Nanobody design against a phage protein

Target, a phage protein: MDQKQTAMRNKQRERQQRGDDFQAEIRRSWREIPNVWRMRIADGAGATRPGDEIVLTPEVNILAEMKRTESRRFSLDYMRPNQILGLRDFDQIIDRNLGLVFISFLNDSKGLDEAYAFRLITALIHMKKRNVNHIKLEEFQNQTVPCVLLPRLTYHEPSYDLSGVLTCYKSL

Starting nanobody (numbered sequentially, not by an antibody scheme): QVQLVESGGGLVQPGGRLRLSCAASGFTSKIYWMQWYRQSPGTERELVAAISAKGDVTDYGDSVKGRFTISRDNAKTTVYLEMNSLKPEDTATYYCSALDFLLTYWGRGTQVTVSS

Predicted structure:
């Protein structure tokens, strides 16, 4: 009982840290793009938050949710109802508003380190048509689902090239 | 046509128990989340509890955590809210909600009143 509870808490802490790491990496990545205003949405205060970060640019407004997985698929189970509704409702207010999920596929033991941005509404339509609750990594790789590849940048602290989000958002 | 029908509301004394049920019908696609919300007059509708399609992930509002339990029976297409240690502050109309991939569905609501 005690060992099992400790192991479960350690696994939960690891998952939280991996998610926190990805959020920090994405936040760092926006610093390299000019004319970006952004605000992290705080956890606290008992309010149900709609996403992780608001990002305003000359081209597009983004409500962003960041997820990281060791799996080879994005699962809708990674999204809580408030996150799904938040991104969907934001996206539907005006054309320049996009509800985006940033997904990191990171599994060191399998040599997997890939990241993508996708529009949640488009992904929901994709999954509904196929009556599944997931999108396989291969569907991101071959663009079966509309998405933007986020290349790793290695010359500083870990970050990503997010320029594709701003140049390709209309295709999402 | 999708329908959500709540039942089990009523008048109960403080410290009492109630079990709400929500019977769901007419769904042609997988329902990702089933939820209970509540609303008192003059307030915004607030999340009480949520349960995933498989029933393996649950979430609760802070004010009910530890007192309420959400569960579902997918064979009967029904979701439940077990409410224990009820307080006057729990008085509200309770609504069942379902989140399909794209759409949110709502029931008519059932009244819960906690009063001596």

All structures and effects on binding described here were predicted by computation, not measured.

Round 1. S29T + Q35R was disfavored by the calculation. In CDR1, Ser29 had only grazed the target's Lys128, while Gln35 lay against its helical Pro81. The variant could not be placed reliably. A long, charged arginine may have fitted poorly beside that nonpolar ring, though the replacements were not separated.

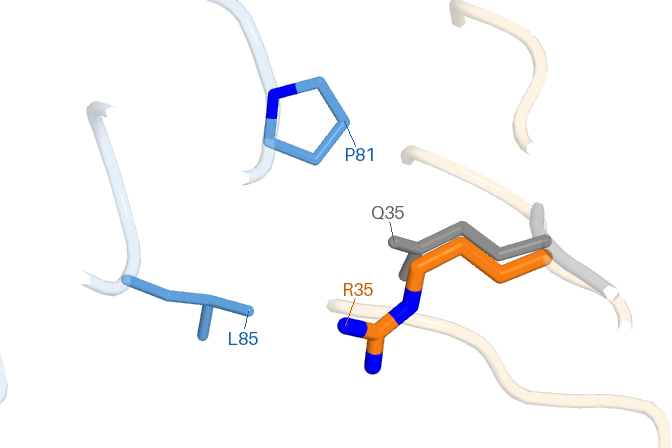
Q35R beside target Pro81 and Leu85, with the old side chain in gray, the new one in orange and target residues in blue. Here and below, any dashes link polar atoms that lie close in one sampled model; the discussion ignores those that don't recur across predictions.

Round 2. With W33L + V57D, computed binding went down. Trp33 in CDR1 had rested on the target's Arg80 and Pro81 and hydrogen-bonded to its Met79 backbone; Val57 in CDR2 had no consistent partner. No dependable complex emerged, perhaps because leucine lacks both the broad ring and its NH donor.

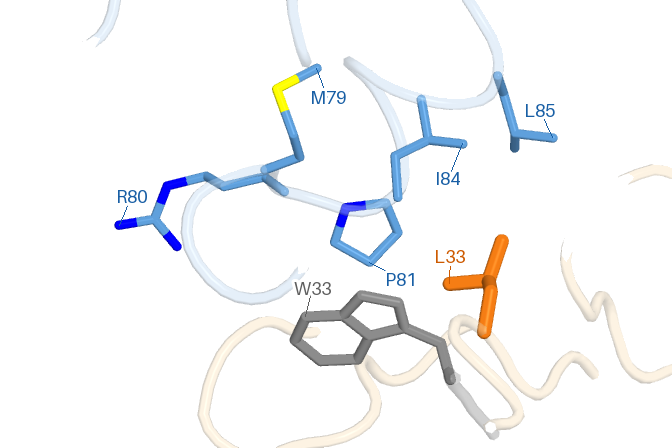
W33L with target Met79, Arg80, Pro81, Ile84 and Leu85.

Round 3. D59L + L99Y ranked lower than the starting design. Asp59 in CDR2 had brushed the target's Arg80, and Leu99 in CDR3 had sat against its Pro81 and Ile84. The binding mode became uncertain. Tyrosine may have crowded that hydrophobic spot, or the lost negative charge near Arg80 may have mattered.

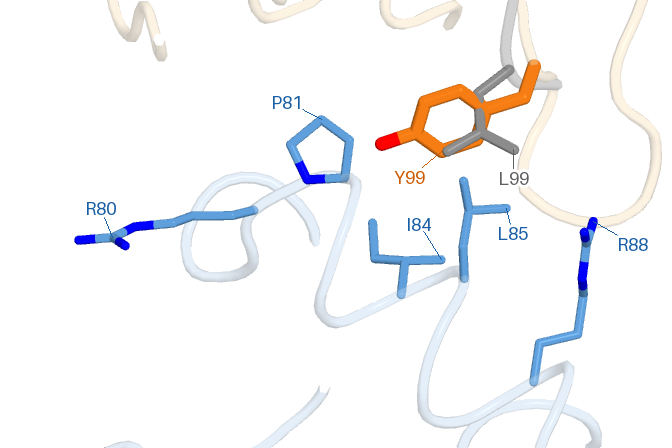
L99Y with target Arg80, Pro81, Ile84, Leu85 and Arg88.

Round 4. W33L + T104W weakened the modelled interaction, and the variant found no convincing position. Leucine again removed the ring that had met target residues Met79 to Pro81. Tryptophan also added bulk in CDR3, where Thr104 had skimmed the target's Leu85 and Arg88. The recurrence of W33L cast suspicion on it without isolating it.

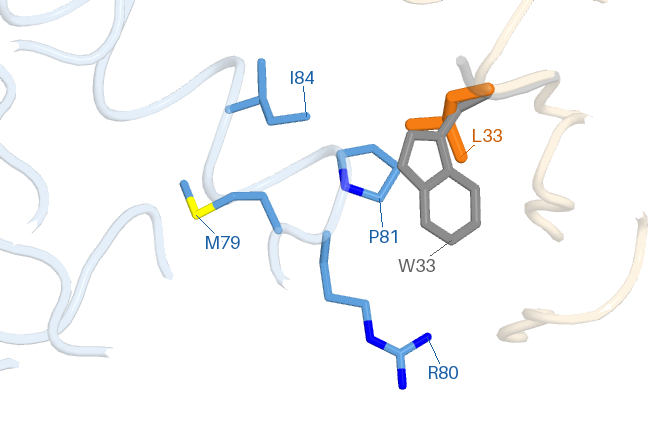
W33L, overlaid on the earlier design's pose, with target Met79, Arg80, Pro81 and Ile84.

Round 5. The calculation disfavored L99R + T104S. Arginine put a positive charge where Leu99 had covered the target's Pro81 and Ile84, on a helix already carrying Arg88, while serine trimmed a methyl from the marginal Thr104. The charge seemed the likelier problem, but the placement was too doubtful to tell.

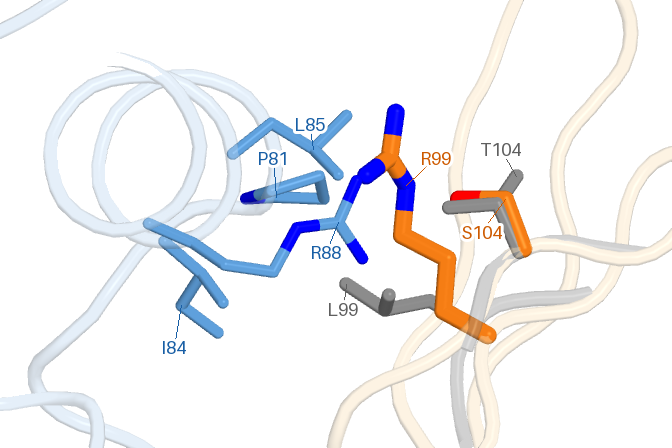
L99R + T104S, overlaid on the earlier design's pose, with target Pro81, Ile84, Leu85 and Arg88.

Round 6. Computed binding fell with F101A + L102G. In CDR3, Phe101 had nestled among the target's Leu76, Met127, Lys128 and Val132. Leu102 had met target Leu124 and Ile125, with its backbone hydrogen-bonded to Arg88. Removing both side chains stripped away much hydrophobic surface, which probably explained why no trustworthy arrangement remained.

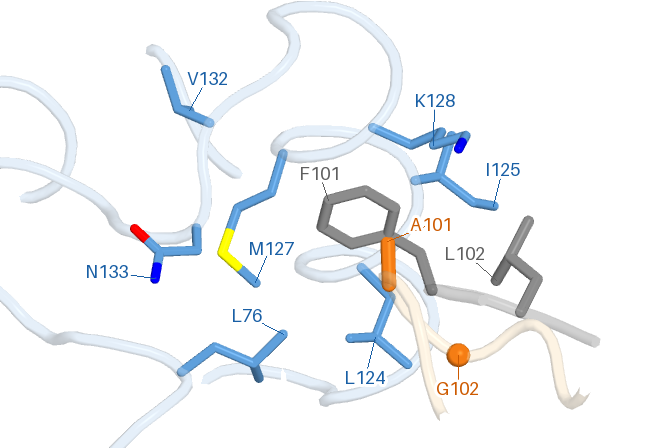
F101A + L102G with target Leu76, Leu124, Ile125, Met127, Lys128, Val132 and Asn133.

Round 7. F101D + L102R also ranked lower, with no well-defined complex. The same CDR3 positions now offered charges to the largely nonpolar target surface around Leu76, Leu124 and Met127. Burying charged groups costs them their water, and the target's nearby Lys128 apparently did not compensate.

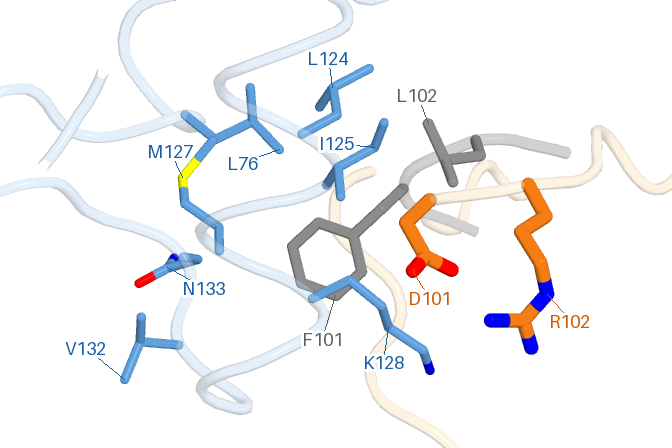
F101D + L102R with target Leu76, Leu124, Ile125, Met127, Lys128, Val132 and Asn133.

Round 8. For W33F + T104G, the modelled interaction got weaker and the binder's position was unresolved. Phenylalanine retained an aromatic ring but could not supply tryptophan's side-chain hydrogen bond to the target's Met79. Aromaticity alone may therefore have been insufficient, although glycine also removed Thr104's light contacts and could have loosened CDR3.

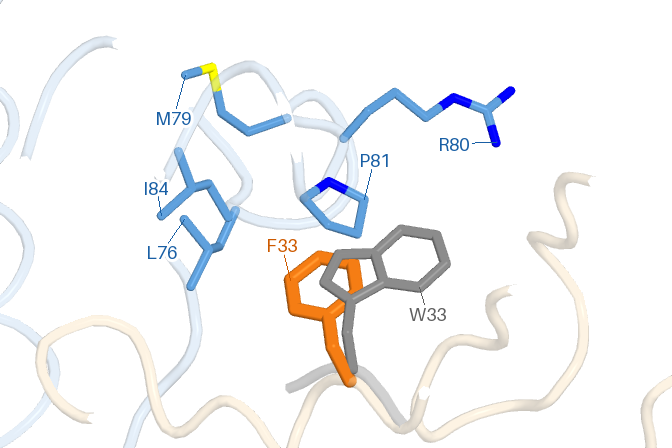
W33F, overlaid on the earlier design's pose, with target Leu76, Met79, Arg80, Pro81 and Ile84.

Round 9. Y32A + A50V lowered computed binding, so the starting sequence remained the best design so far. Tyr32 in CDR1 had leaned on the target's Leu76 and Ile84, and Ala50 in CDR2 had just reached its Pro81. Either the missing ring or crowding by valine could have left the complex as poorly defined as it was.

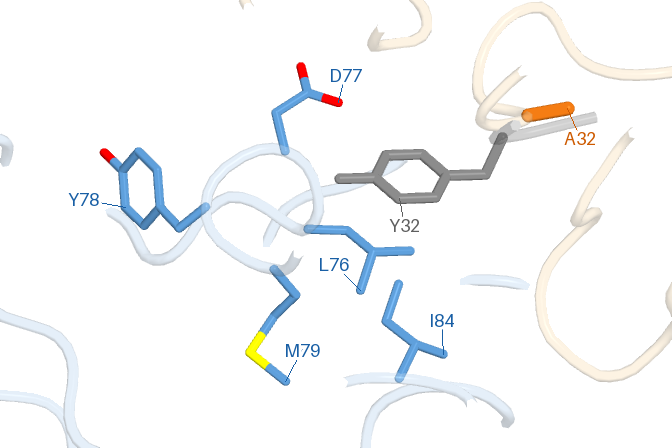
Y32A with target Leu76, Asp77, Tyr78, Met79 and Ile84.

Round 10. V57I + F101Y was favored by the calculation and became the best design so far. Tyr101 kept phenylalanine's contacts with the target's Leu76, Met127, Lys128 and Val132, reached Leu124, and added a hydrogen bond to the Val132 backbone. Its hydroxyl plausibly anchored the ring to that loop without sacrificing hydrophobic contact. Ile57 also gained a faint touch on target Asp77, so credit could not be assigned to one replacement.

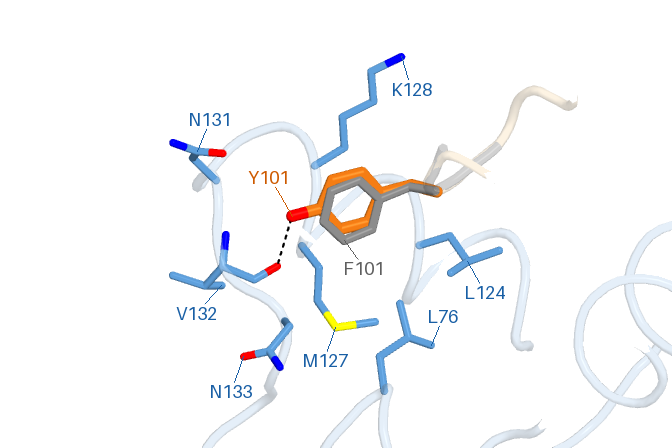
F101Y with target Leu76, Leu124, Met127, Lys128, Asn131, Val132 and Asn133.

Round 11. I57W + Y101N ranked far below the round 10 design and gave no credible placement. Asparagine can form hydrogen bonds, but it was probably too short and polar to fill Tyr101's site between the target's Leu76 and Met127. Tryptophan's bulk near target Asp77 may have added to the cost.

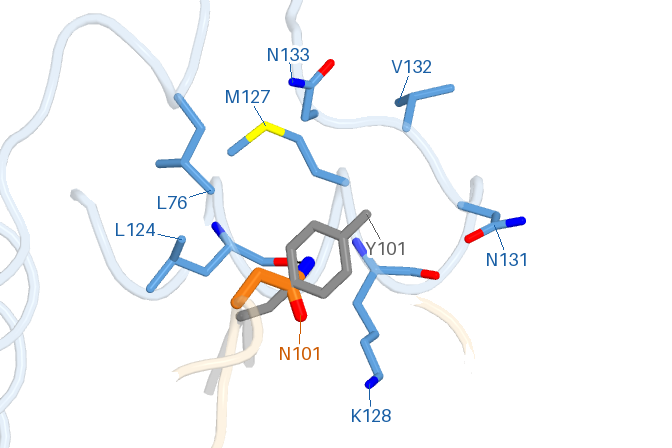
Y101N with target Leu76, Leu124, Met127, Lys128, Asn131, Val132 and Asn133.

Round 12. Computed binding went up with I57G + T104E, and both replacements were carried forward. In the round 10 design, Thr104 had hydrogen-bonded to the target's Arg88. Glu104 instead formed a salt bridge with it and lay along target Leu85, while the binder's Leu102 also settled against Arg88. Glutamate's charge and reach likely outweighed the faint Asp77 contact that Gly57 gave up.

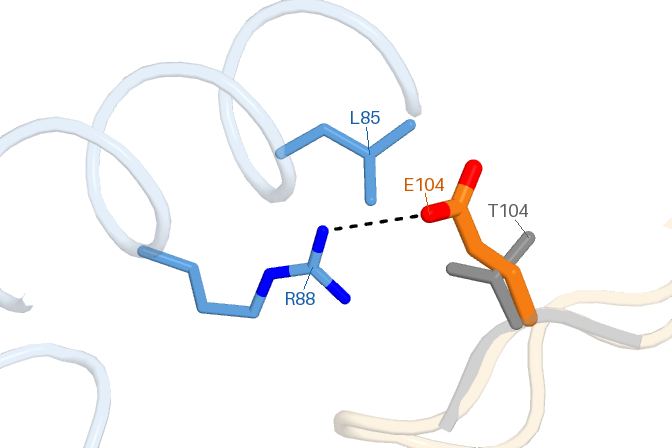
T104E with target Leu85 and Arg88.

Round 13. S52N + G57I made the modelled interaction much stronger, giving a new best design so far. Neither Ser52 nor Gly57 had held a contact. Now Asn52 grazed the target's Asp77, Ile57 rested against it, and the binder's Ile31 gained contact with target Val132. Isoleucine had reached Asp77 only weakly in round 10, so Asn52 or Glu104 may have helped seat it. These modest changes did not fully explain so large a gain.

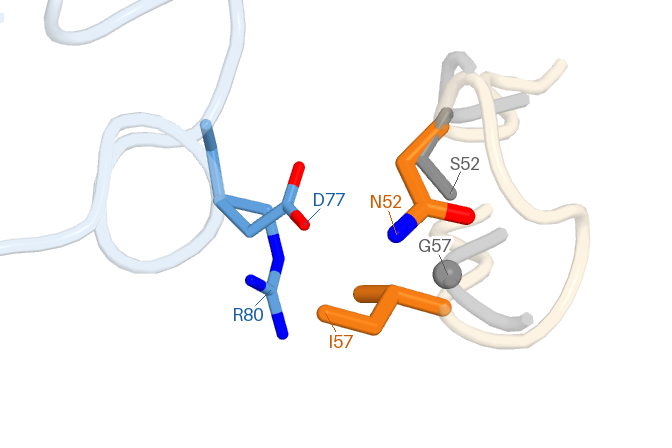
G57I + S52N with target Asp77 and Arg80.

Round 14. K54S + L103E left computed binding about the same and was not kept. Position 54 in CDR2 had no regular partner as lysine or serine. Leu103 in CDR3 had skimmed the target's Lys128, but glutamate formed no lasting contact there. An opposite charge nearby was apparently not enough to make a salt bridge.

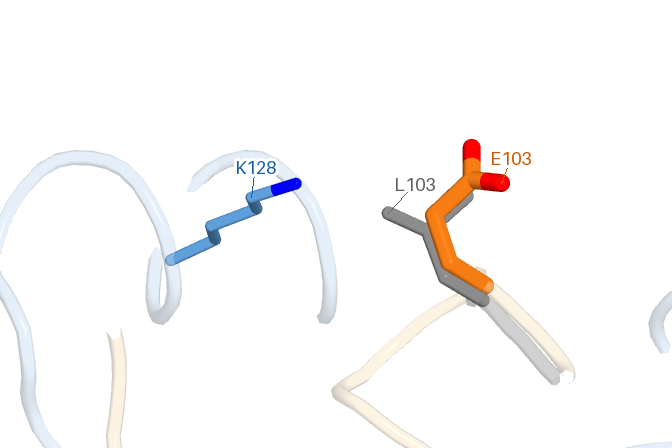
L103E with target Lys128.

Round 15. Y32F + A53S ranked lower than the round 13 design. In that design Tyr32 no longer engaged the target consistently, nor did Ala53 in CDR2, and the same held for their replacements. The contacts did not explain the drop; an indirect effect on loop shape was possible.

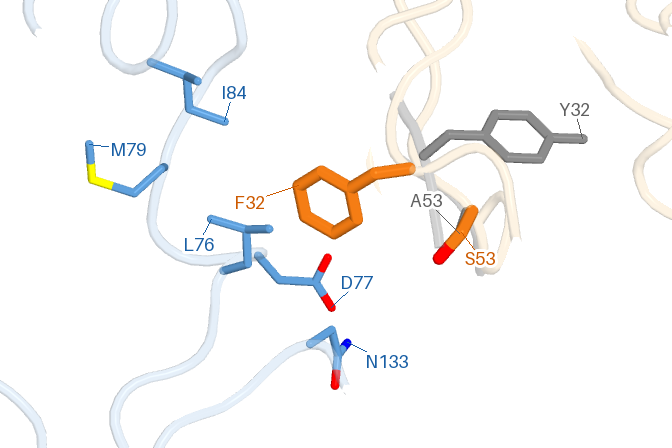
Y32F + A53S with target Leu76, Asp77, Met79, Ile84 and Asn133.

Round 16. S29T + Y101W was strongly disfavored by the calculation. Trp101 kept the hydrogen bond to the target's Val132 backbone and its contacts with Leu124, Met127 and Lys128, but traded Leu76 for Asn131. The binder's light touch at position 29 moved from target Asn131 to Lys128. Tyr32 gained target Leu76 and Asn133, while Ile31 lost Val132 and Asn133, and Leu102 no longer rested against Arg88. The larger ring probably displaced its neighbors, although Thr29 could have contributed.

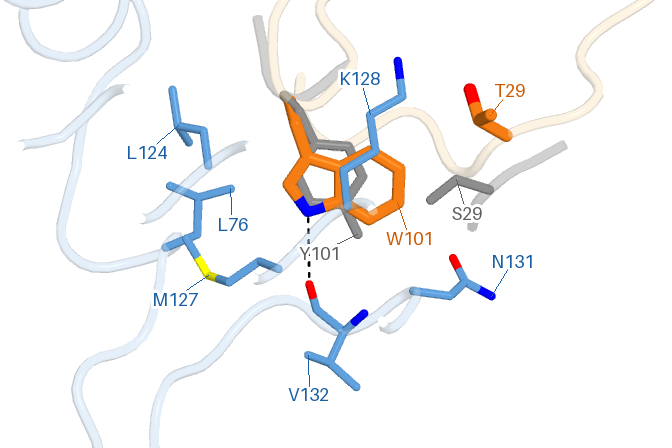
Y101W + S29T with target Leu76, Leu124, Met127, Lys128, Asn131 and Val132.

The best design overall came from round 13 and carried S52N + V57I + F101Y + T104E. It ranked far above the start, with moderate confidence in its predicted interface.

Final nanobody: QVQLVESGGGLVQPGGRLRLSCAASGFTSKIYWMQWYRQSPGTERELVAAINAKGDITDYGDSVKGRFTISRDNAKTTVYLEMNSLKPEDTATYYCSALDYLLEYWGRGTQVTVSS

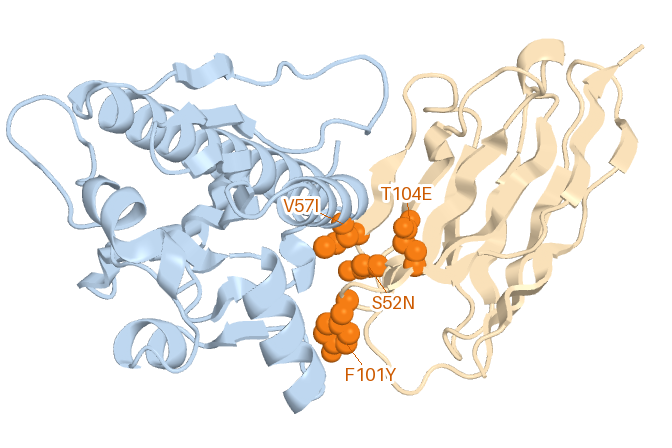
The final complex, with the target in pale blue, the binder in pale orange and side chains that differ from the start as orange spheres.

Because replacements came in pairs, the preferences at individual positions remained inferences. In CDR3, the predictions favored tyrosine at 101, whose ring fitted among the target's Leu76, Leu124, Met127 and Lys128 and which hydrogen-bonded to the Val132 backbone. They favored leucine at 99 against target Pro81, Ile84 and Leu85, and at 102 against Ile121, Leu124 and Arg88. Glutamate at 104 supplied the charge to pair with Arg88.

In CDR1, the predictions favored keeping Trp33 for its broad ring and its bond to the target's Met79 backbone, with Gln35 on target Pro81 and Ile31 on Val132 and Asn133. In CDR2, they favored Ile57 together with Asn52 beside target Asp77.

The calculations argued against shrinking Trp33, replacing Tyr32, placing charges at 99, 101 or 102, removing the side chains at 101 and 102, and using rings larger than tyrosine at 101 or bulkier residues than leucine at 99.